# Side-chain replacements in a nanobody against a CopG domain protein

The target was a ribbon-helix-helix CopG domain-containing protein from Gammaproteobacteria.

Target sequence: MHREKIMVNKIRVSFFLPENLQQEVKEQMIKEGYDLKGKSRWITEAIERLFLIKTYPDLVKINDEMEGLGKLDSISIARKLKYRLDEAVINIRKAYPAIEGVQSRIVRTAIVQRLLRGDEFSY

Starting nanobody, numbered sequentially along the chain: QVQLVESGGGVVQAGGSLRLSCAASGSGVEIKSAAWYRQAPGNVRRLVAAIFGNITVINYEDSVRGRFTISRDNAENTVSLQMNSLKPEDTAIYYCNVRFFDKDEKEVETSWGQGTQVTVSS

This is the structural model for those sequences.
């Protein structure tokens, strides 16, 4: 008889982030009033906002050309957002079969879009 | 301390071209990103195209893809938007936006241009 299953409501998502982008995220989080523990929330919001952009697949395709992918990082996201992210990965692979590392590329694109748009402009 | 000088707007017939330019001046400025936004009457300001560090140009909407090209001249600290095959719906105020590292304040700051009117007549 096994122990009662514990349902994990959060799922870990891994991605590569160039060191200069890591620093940009830290600086922007501080400016926006996030503490050091707010990285997962800040990046989660960025992913959610990216999916509001109807042409997000084209943005993901364009943003593949970062030199040096940097170090592996991760965040924990809600299961519902993970399903949406997995759906996006499938769609982008169908549309652009040559793209590799699609999940990581989506996360980096979301981060770049939030940095470019700031907190003062709509998506 | 960063000053942005925008130029290149104006009135043009549909099918025509314009080149917007935004020159950033200032000593010791490290540009992090540069972008063009536009705001049509009654609408919010929206991203048109951007460069982040050495990342490839980002086209915001399908309606400008293949027609607009953003470029950056690092030697001149200039960001340009080449706009070809202009349509009346491209009519808007276009704004240059530059995010930069200010070495004196040791933080990232943002500067906006004053806005340049682009009007495309049919």
């Amino acid at each position: 008889m096994h122990r009662e299953k514990i349902m994990v409501n959060k799922i870990r998502v891994s991605f590569f982030l160039p060191e200069n982008l890591q620093q940009e995220v830290k600086e922007q989080m501080i400016k926006e009033g996030y503490d050091l523990k707010g990285k997962s929330r800040w990046i989660t919001e960025a992913i959610e906002r990216l999916f509001l952009i109807k042409t997000y697949p084209d943005l993901v395709k364009i943003n593949d050309e970062m030199e040096g992918l940097g170090k592996l990082d991760s965040i924990s996201i809600a299961r519902k957002l993970k399903y949406r992210l997995d759906e996006a990965v499938i769609n982008i692979r169908k549309a652009y079969p040559a793209i590799e590392g699609v999940q990581s590329r989506i996360v980096r694109t979301a981060i770049v879009q939030r940095l470019l748009r700031g907190d003062e402009f709509s998506y | 301390q960063v000053q942005l000088v925008e130029s290149g707007g104006g009135v043009v017939q549909a099918g025509g071209s314009l080149r917007l330019s935004c020159a950033a001046s200032g000593s010791g400025v490290e540009i992090k990103s540069a972008a063009w936004y536009r705001q049509a009457p009654g609408n919010v300001r929206r991203l048109v195209a951007a460069i982040f560090g050495n990342i490839t140009v980002i086209n915001y909407e399908d309606s400008v893809r293949g027609r607009f090209t953003i470029s950056r001249d690092n030697a001149e600290n200039t960001v340009s938007l080449q706009m070809n095959s202009l349509k009346p719906e491209d009519t808007a105020i276009y704004y240059c936006n530059v995010r930069f590292f200010d070495k004196d304040e040791k933080e990232v700051e943002t500067s906006w241009g004053q806005g340049t009117q682009v009007t495309v007549s049919s």

Nothing was measured in the laboratory: all structures and effects on binding are computed predictions.

1. The first candidate changed Lys32 to His in CDR1 of the starting design, which served as the baseline (the best design so far). The lysine lay against the target's Glu24 and formed a salt bridge with it. Relative to the baseline, predicted affinity was lowered. The candidate could not be placed reliably on the target, perhaps because histidine, shorter and mostly uncharged, was a poor partner for the glutamate.

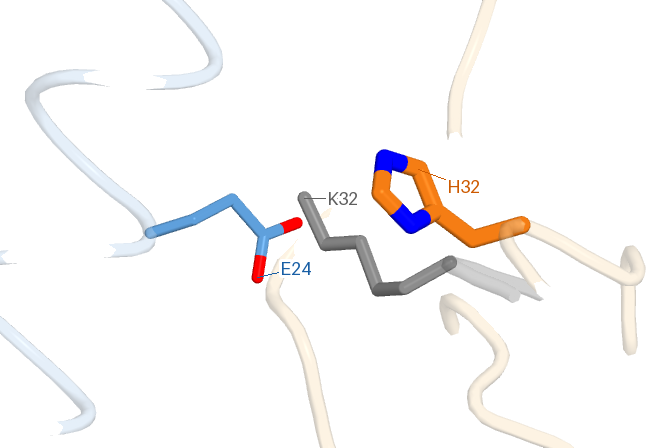
Lys32 to His near the target's Glu24, overlaid on the earlier pose, with the old side chain gray, the new one orange and target residues blue. Here and below, any dashes link polar atoms that lie close in one sampled model; the discussion ignores those that don't recur across predictions.

2. Phe52 to Gln replaced a CDR2 ring that rested on the target's Leu21, Val112, Leu115 and Leu116. In predicted binding, the advantage went to the baseline. No dependable pose emerged, and a polar amide was probably a poor cover for this hydrophobic patch.

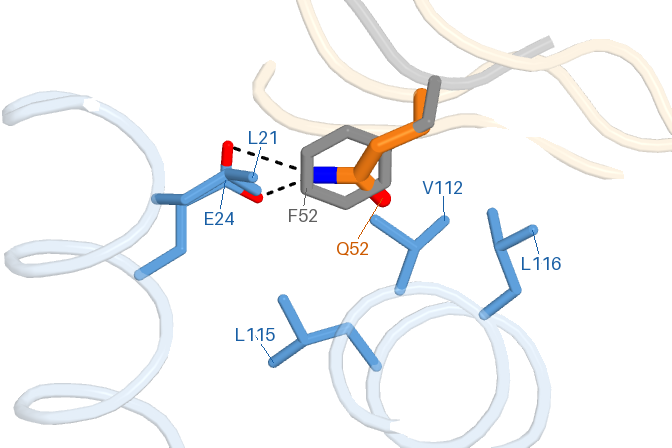
Phe52 to Gln with the target's Leu21, Glu24, Val112, Leu115 and Leu116.

3. Ala50 to Pro altered a small CDR2 residue in contact with the target's Leu116. As far as modelled binding went, the replacement was detrimental. The complex became uncertain; proline is bulkier and lacks a backbone NH, so it may have crowded the site or distorted the nanobody's strand.

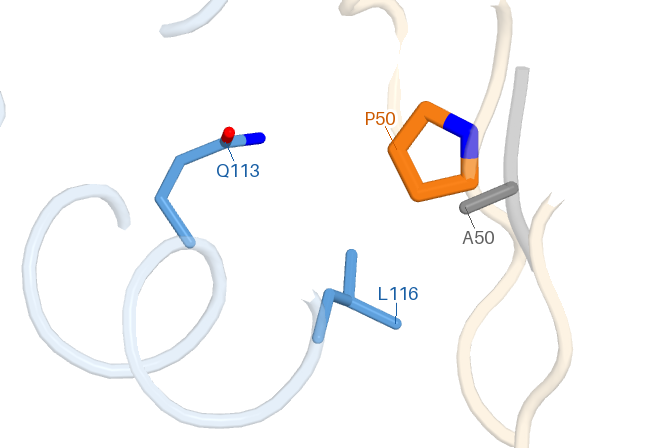
Ala50 to Pro, overlaid on the earlier pose, with the target's Gln113 and Leu116.

4. Arg99 to Thr, in CDR3, replaced the binder's other salt-bridge partner for the target's Glu24. With this replacement, the computed association seemed to deteriorate. No binding mode was well supported. Threonine has neither the charge nor the reach of arginine, which suggested that Glu24 was best served by both basic partners.

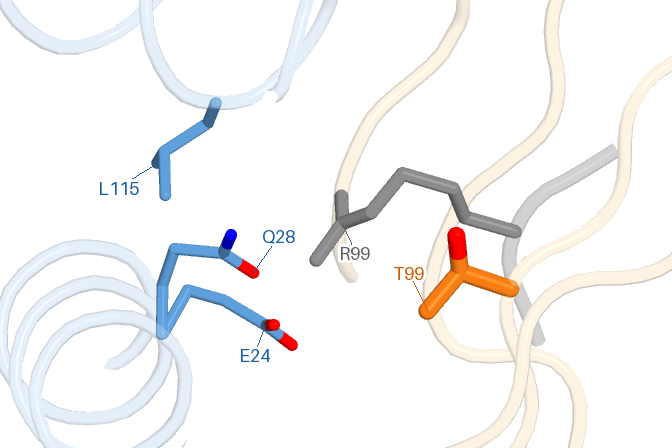
Arg99 to Thr with the target's Glu24, Gln28 and Leu115.

5. This candidate combined Lys32 to Arg, Phe52 to Leu and Ile58 to Val. The lysine had paired with the target's Glu24, the phenylalanine had covered its hydrophobic patch, and the CDR2 isoleucine had grazed its Leu59 and Ile62. Affinity was predicted to decrease. The pose was unresolved, and although each replacement kept its chemical class, this candidate could not show which was responsible.

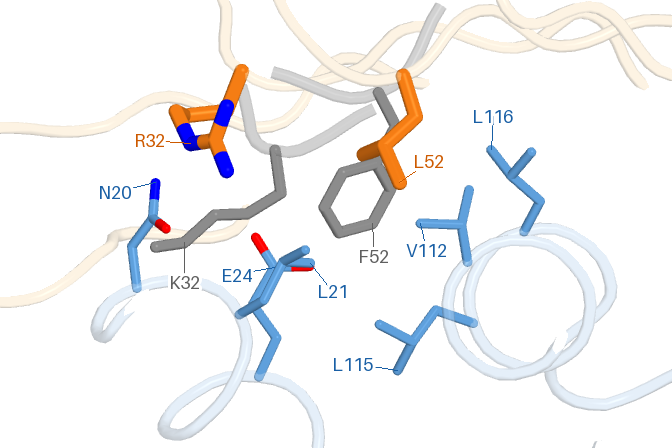
Phe52 to Leu and Lys32 to Arg with target residues including Leu21, Glu24, Val112, Leu115 and Leu116.

6. Ile58 to Val was then considered alone, shortening the side chain that lightly touched the target's Leu59 and Ile62. Predicted affinity was lowered relative to the baseline. The placement was again unreliable, a result that such marginal contacts did not readily explain.

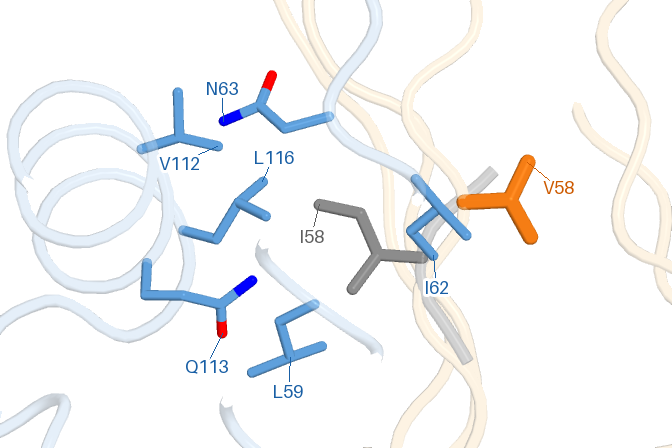
Ile58 to Val with target residues including Leu59, Ile62 and Leu116.

7. Thr56 to Asn changed a CDR2 residue that only brushed the target's Ile62, Asn63 and Glu65. The computed comparison of binding favored the baseline. No convincing complex was obtained, and the faint original contacts offered no clear reason.

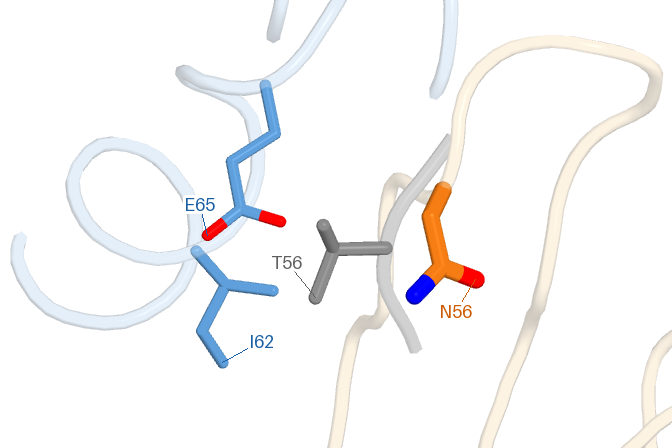
Thr56 to Asn, overlaid on the earlier pose, with the target's Ile62 and Glu65.

8. Ala50 to Val enlarged the side chain facing the target's Leu116. For predicted binding, this was detrimental, and the starting design remained the baseline. The candidate found no secure position on the target. Since valine and proline had both fared worse than alanine, the site probably had little spare room.

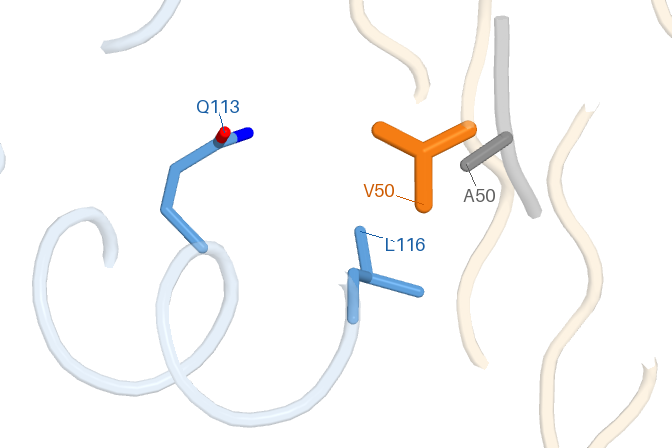
Ala50 to Val, overlaid on the earlier pose, with the target's Gln113 and Leu116.

9. Thr110 to Arg lengthened a CDR3 residue that had no persistent contact with the target. With it, the modelled association seemed to improve, and the candidate became the baseline. Arg110 hydrogen-bonded to the backbone of the target's Leu115 and Leu116. These lie near the end of a helix, where exposed carbonyl oxygens would be expected to suit a long, positively charged donor.

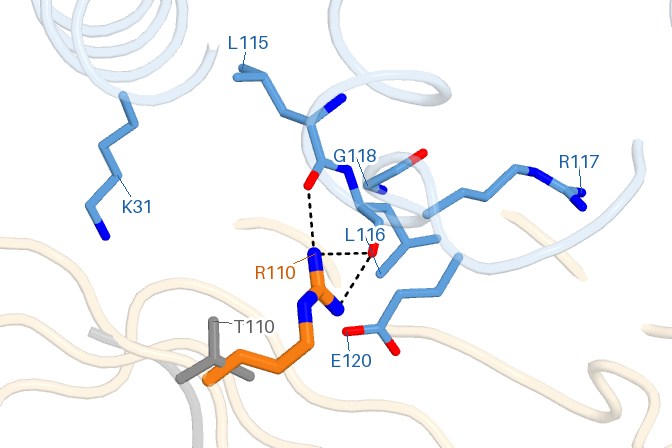
Thr110 to Arg with target residues including Leu115, Leu116, Arg117 and Gly118.

10. Phe52 to Leu was tested by itself; in the new baseline, the ring contacted the target's Leu21, Val112 and Leu115. Affinity was expected to decrease. Leucine kept Val112 and Leu115 but lost Leu21. Together with the glutamine result, this suggested that the patch needed a side chain that was broad as well as hydrophobic.

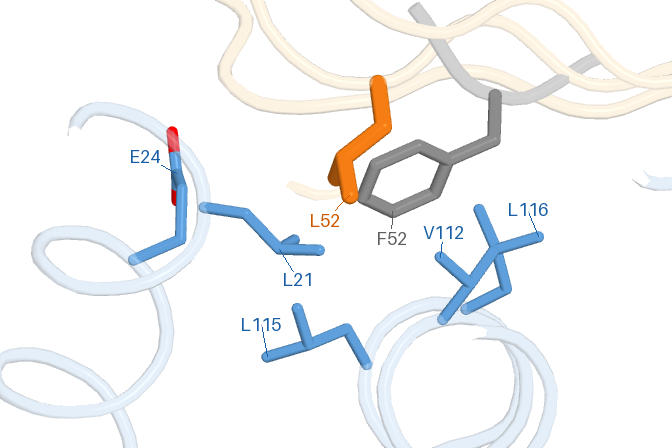
Phe52 to Leu with the target's Leu21, Glu24, Val112, Leu115 and Leu116.

11. Ser33 to Glu replaced a small CDR1 residue in glancing contact with the target's Leu116. Relative to the baseline, predicted affinity was greatly lowered. No trustworthy pose remained, plausibly because a larger, charged side chain was hard to accommodate beside the target's leucines.

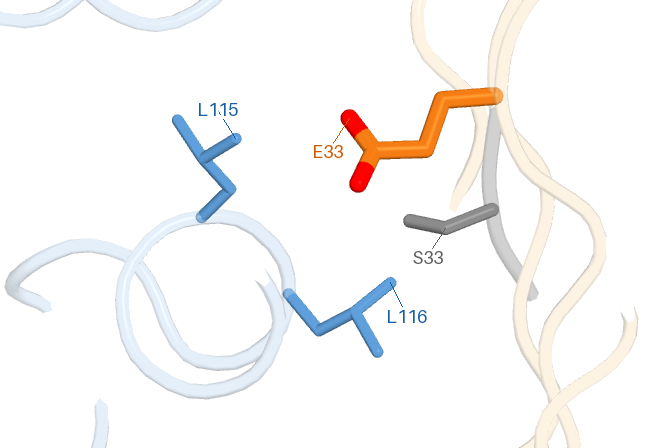
Ser33 to Glu with the target's Leu115 and Leu116.

12. Arg110 to Gln exchanged the residue that hydrogen-bonded to the backbone of the target's Leu115 and Leu116. In modelled binding, the baseline held a large advantage. The candidate's position could not be established. Glutamine, like threonine, can donate hydrogen bonds, so arginine's length and charge were probably what mattered.

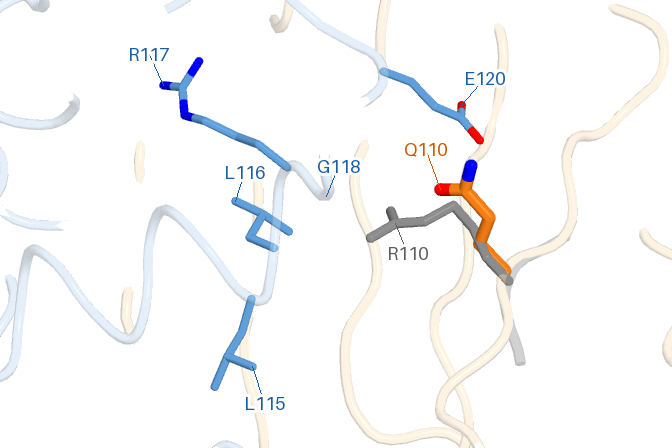
Arg110 to Gln, overlaid on the earlier pose, with target residues including Leu115, Leu116 and Gly118.

13. Asn59 to Asp added a negative charge to a CDR2 residue that lay against the target's Leu59. As far as predicted binding went, this was beneficial, and it was carried forward. Asp59 formed a hydrogen bond with the target's Thr55 and a salt bridge with its Arg117, while the binder's Ile55 gained contact with the target's Asn63. Charge complementarity was the likely source of the gain.

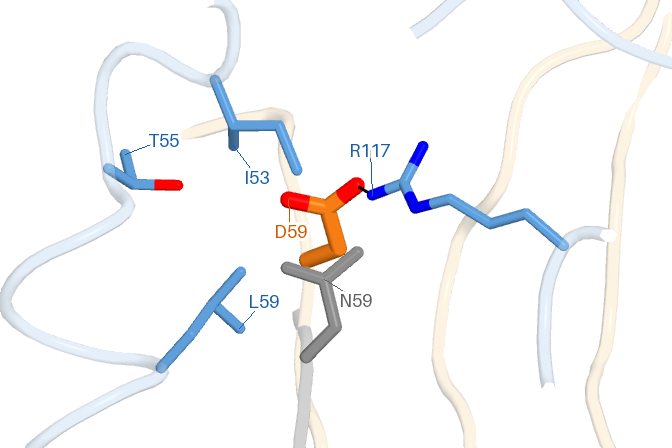
Asn59 to Asp, with the old binder overlaid on the new pose, beside the target's Ile53, Thr55, Leu59 and Arg117.

14. Val108 to Pro altered a CDR3 residue whose backbone hydrogen-bonded to the target's Lys31. With this replacement, the computed association seemed to deteriorate sharply. The complex was poorly defined. Proline restricts the backbone, and in this sequence context it may have held the loop in an unsuitable shape.

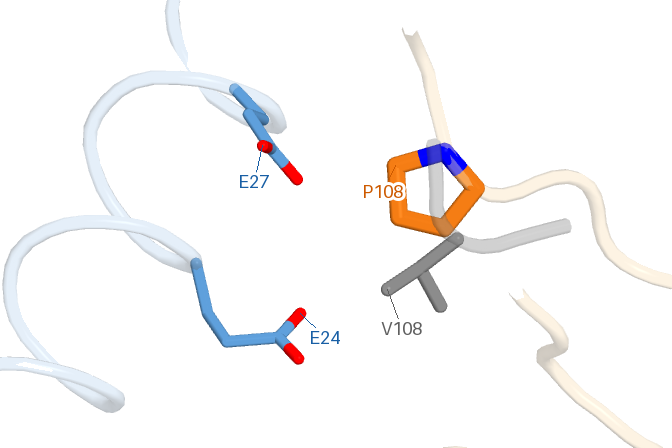
Val108 to Pro with the target's Glu24 and Glu27.

15. This candidate combined Asp59 to Asn, Val108 to Pro and Glu109 to Asp. Asp59 had engaged the target's Thr55 and Arg117, Val108 had bonded to its Lys31, and Glu109 in CDR3 had made no lasting contact. Affinity was predicted to decrease steeply. The binder shifted: Asn59 merely skimmed the target's Leu59, Ile62, Asn63, Asp64 and Val112, Pro108 made no stable contact, and Ile55 left the target's Asn63. Asp109 and Lys32 gained salt bridges with the target's Lys31 and Glu27, respectively, and Phe52 met its Glu24. These gains apparently did not offset the losses, though no single replacement could be blamed.

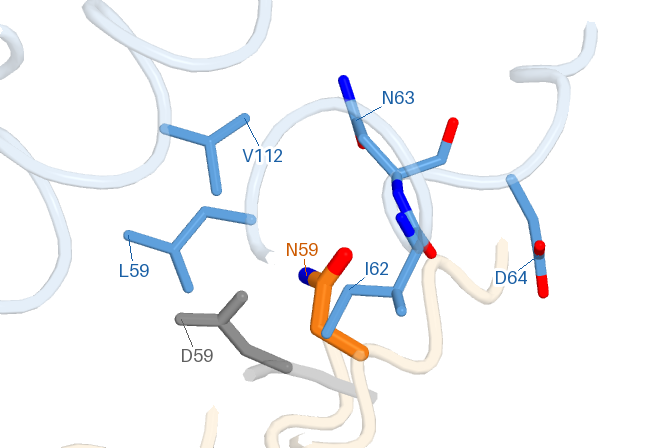
Asp59 to Asn, with the old binder overlaid on the new pose, beside the target's Leu59, Ile62, Asn63, Asp64 and Val112.

16. Ile58 to Val was considered again, now alongside Arg110 and Asp59, with the isoleucine still just reaching the target's Leu59 and Ile62. Predicted affinity was neither appreciably raised nor lowered, and the baseline was kept. Valine retained only a faint contact with Ile62. Its earlier cost had thus depended on context, perhaps because the starting complex was less firmly anchored.

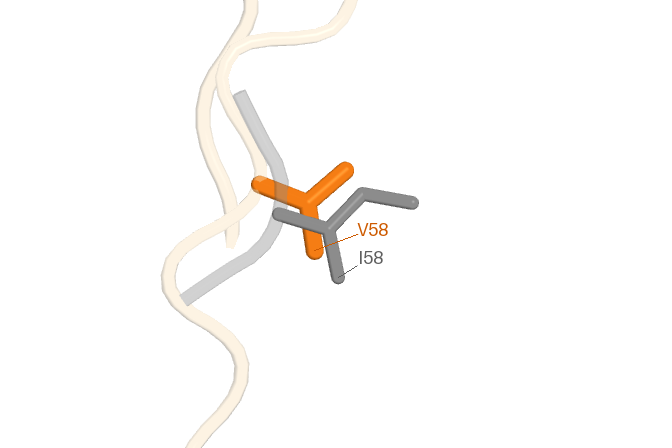
Ile58 to Val, with no target residue close enough to be drawn.

17. Ala34 to Thr changed a CDR1 residue without steady target contact. In predicted binding, the advantage went to the candidate, which became the baseline. Thr34 made no steady contact either, but the binder's framework gained two: Tyr37 hydrogen-bonded to the backbone of the target's Leu116, and Leu47 settled against that residue. The binder's Ile55 lost contact with the target's Asn63. The benefit was presumably indirect, through a small adjustment of the binding face.

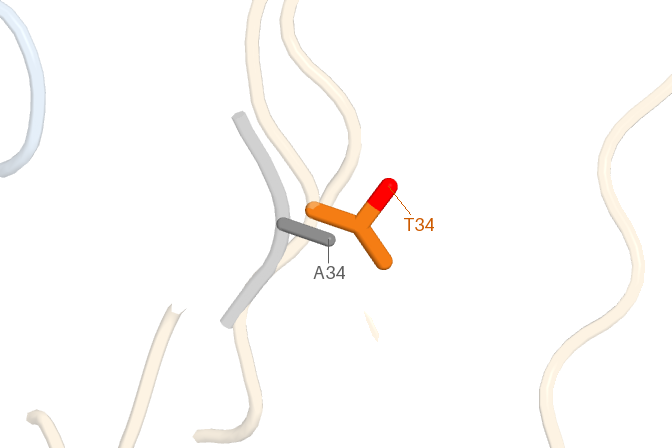
Ala34 to Thr, with no target residue close enough to be drawn.

18. This candidate combined Lys32 to Arg, Asp59 to Asn and Val108 to Pro. In the baseline, Lys32 and Asp59 now only grazed the target's Glu24 and Leu59, respectively, while Val108 kept its backbone bond to the target's Lys31. For modelled binding, the combination was beneficial, and it was retained. Arg32 lay against the target's Glu24 and formed salt bridges with both Glu24 and Glu27. Pro108 nestled against the target's Glu27, Gln28 and Lys31, preserving the backbone bond, and Asn59 brushed its Ile62. The binder's Tyr37, Arg45 and Trp112 lost contact with the target's Phe121. Arg32 or Thr34 may have allowed the proline to fit, and Asp59 had little left to lose, but the contributions could not be separated.

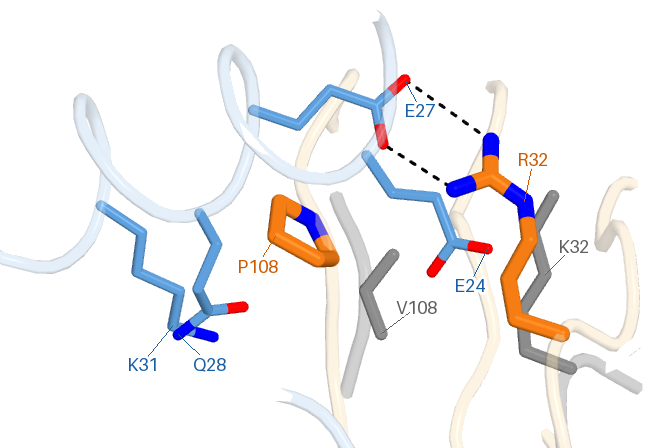
Val108 to Pro and Lys32 to Arg with the target's Glu24, Glu27, Gln28 and Lys31.

Candidate 18 was the best design overall, with a confidently modelled interface and far better predicted binding than the start. Its net replacements were Lys32 to Arg, Ala34 to Thr, Val108 to Pro and Thr110 to Arg.

Final sequence: QVQLVESGGGVVQAGGSLRLSCAASGSGVEIRSTAWYRQAPGNVRRLVAAIFGNITVINYEDSVRGRFTISRDNAENTVSLQMNSLKPEDTAIYYCNVRFFDKDEKEPERSWGQGTQVTVSS

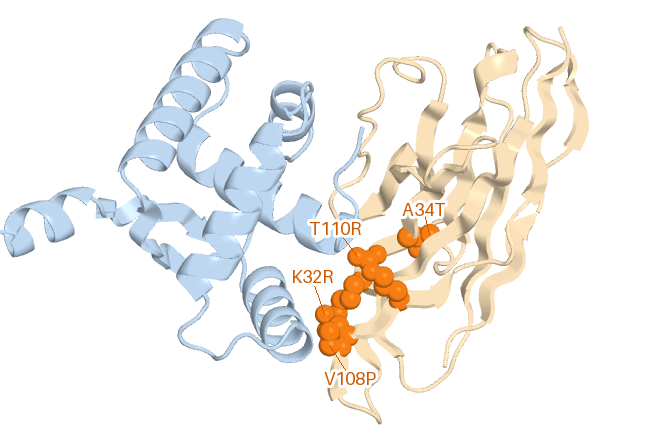
The final complex, with the target pale blue, the binder pale orange and side chains that differ from the start shown as orange spheres.

Taken together, the predictions favored a binder that covered the target's Leu21, Val112, Leu115 and Leu116 with a broad aromatic ring at position 52 and a small alanine at 50. They favored arginine at binder position 110 for the backbone of the target's Leu115 and Leu116, supported by Tyr37, and long basic side chains at 32 and 99 for the target's Glu24 and Glu27. Threonine at binder position 34 appeared to help indirectly. In the final model, the binder's Leu47 and Tyr60 also met the target's Arg117, Ile55 met its Met66, Phe101 met its Glu27, and Arg65 paired with its Asp58, although these positions were never varied.

The predictions disfavored histidine at binder position 32, glutamate at 33, added bulk at 50, smaller or polar residues at 52, asparagine at 56, and shorter, neutral residues at 99 or 110. Valine at 58 was neutral at best. Aspartate at 59 helped in a pose where it reached the target's Arg117 but later proved dispensable, and proline at 108 was favored only in a design that also carried Arg32 and Thr34.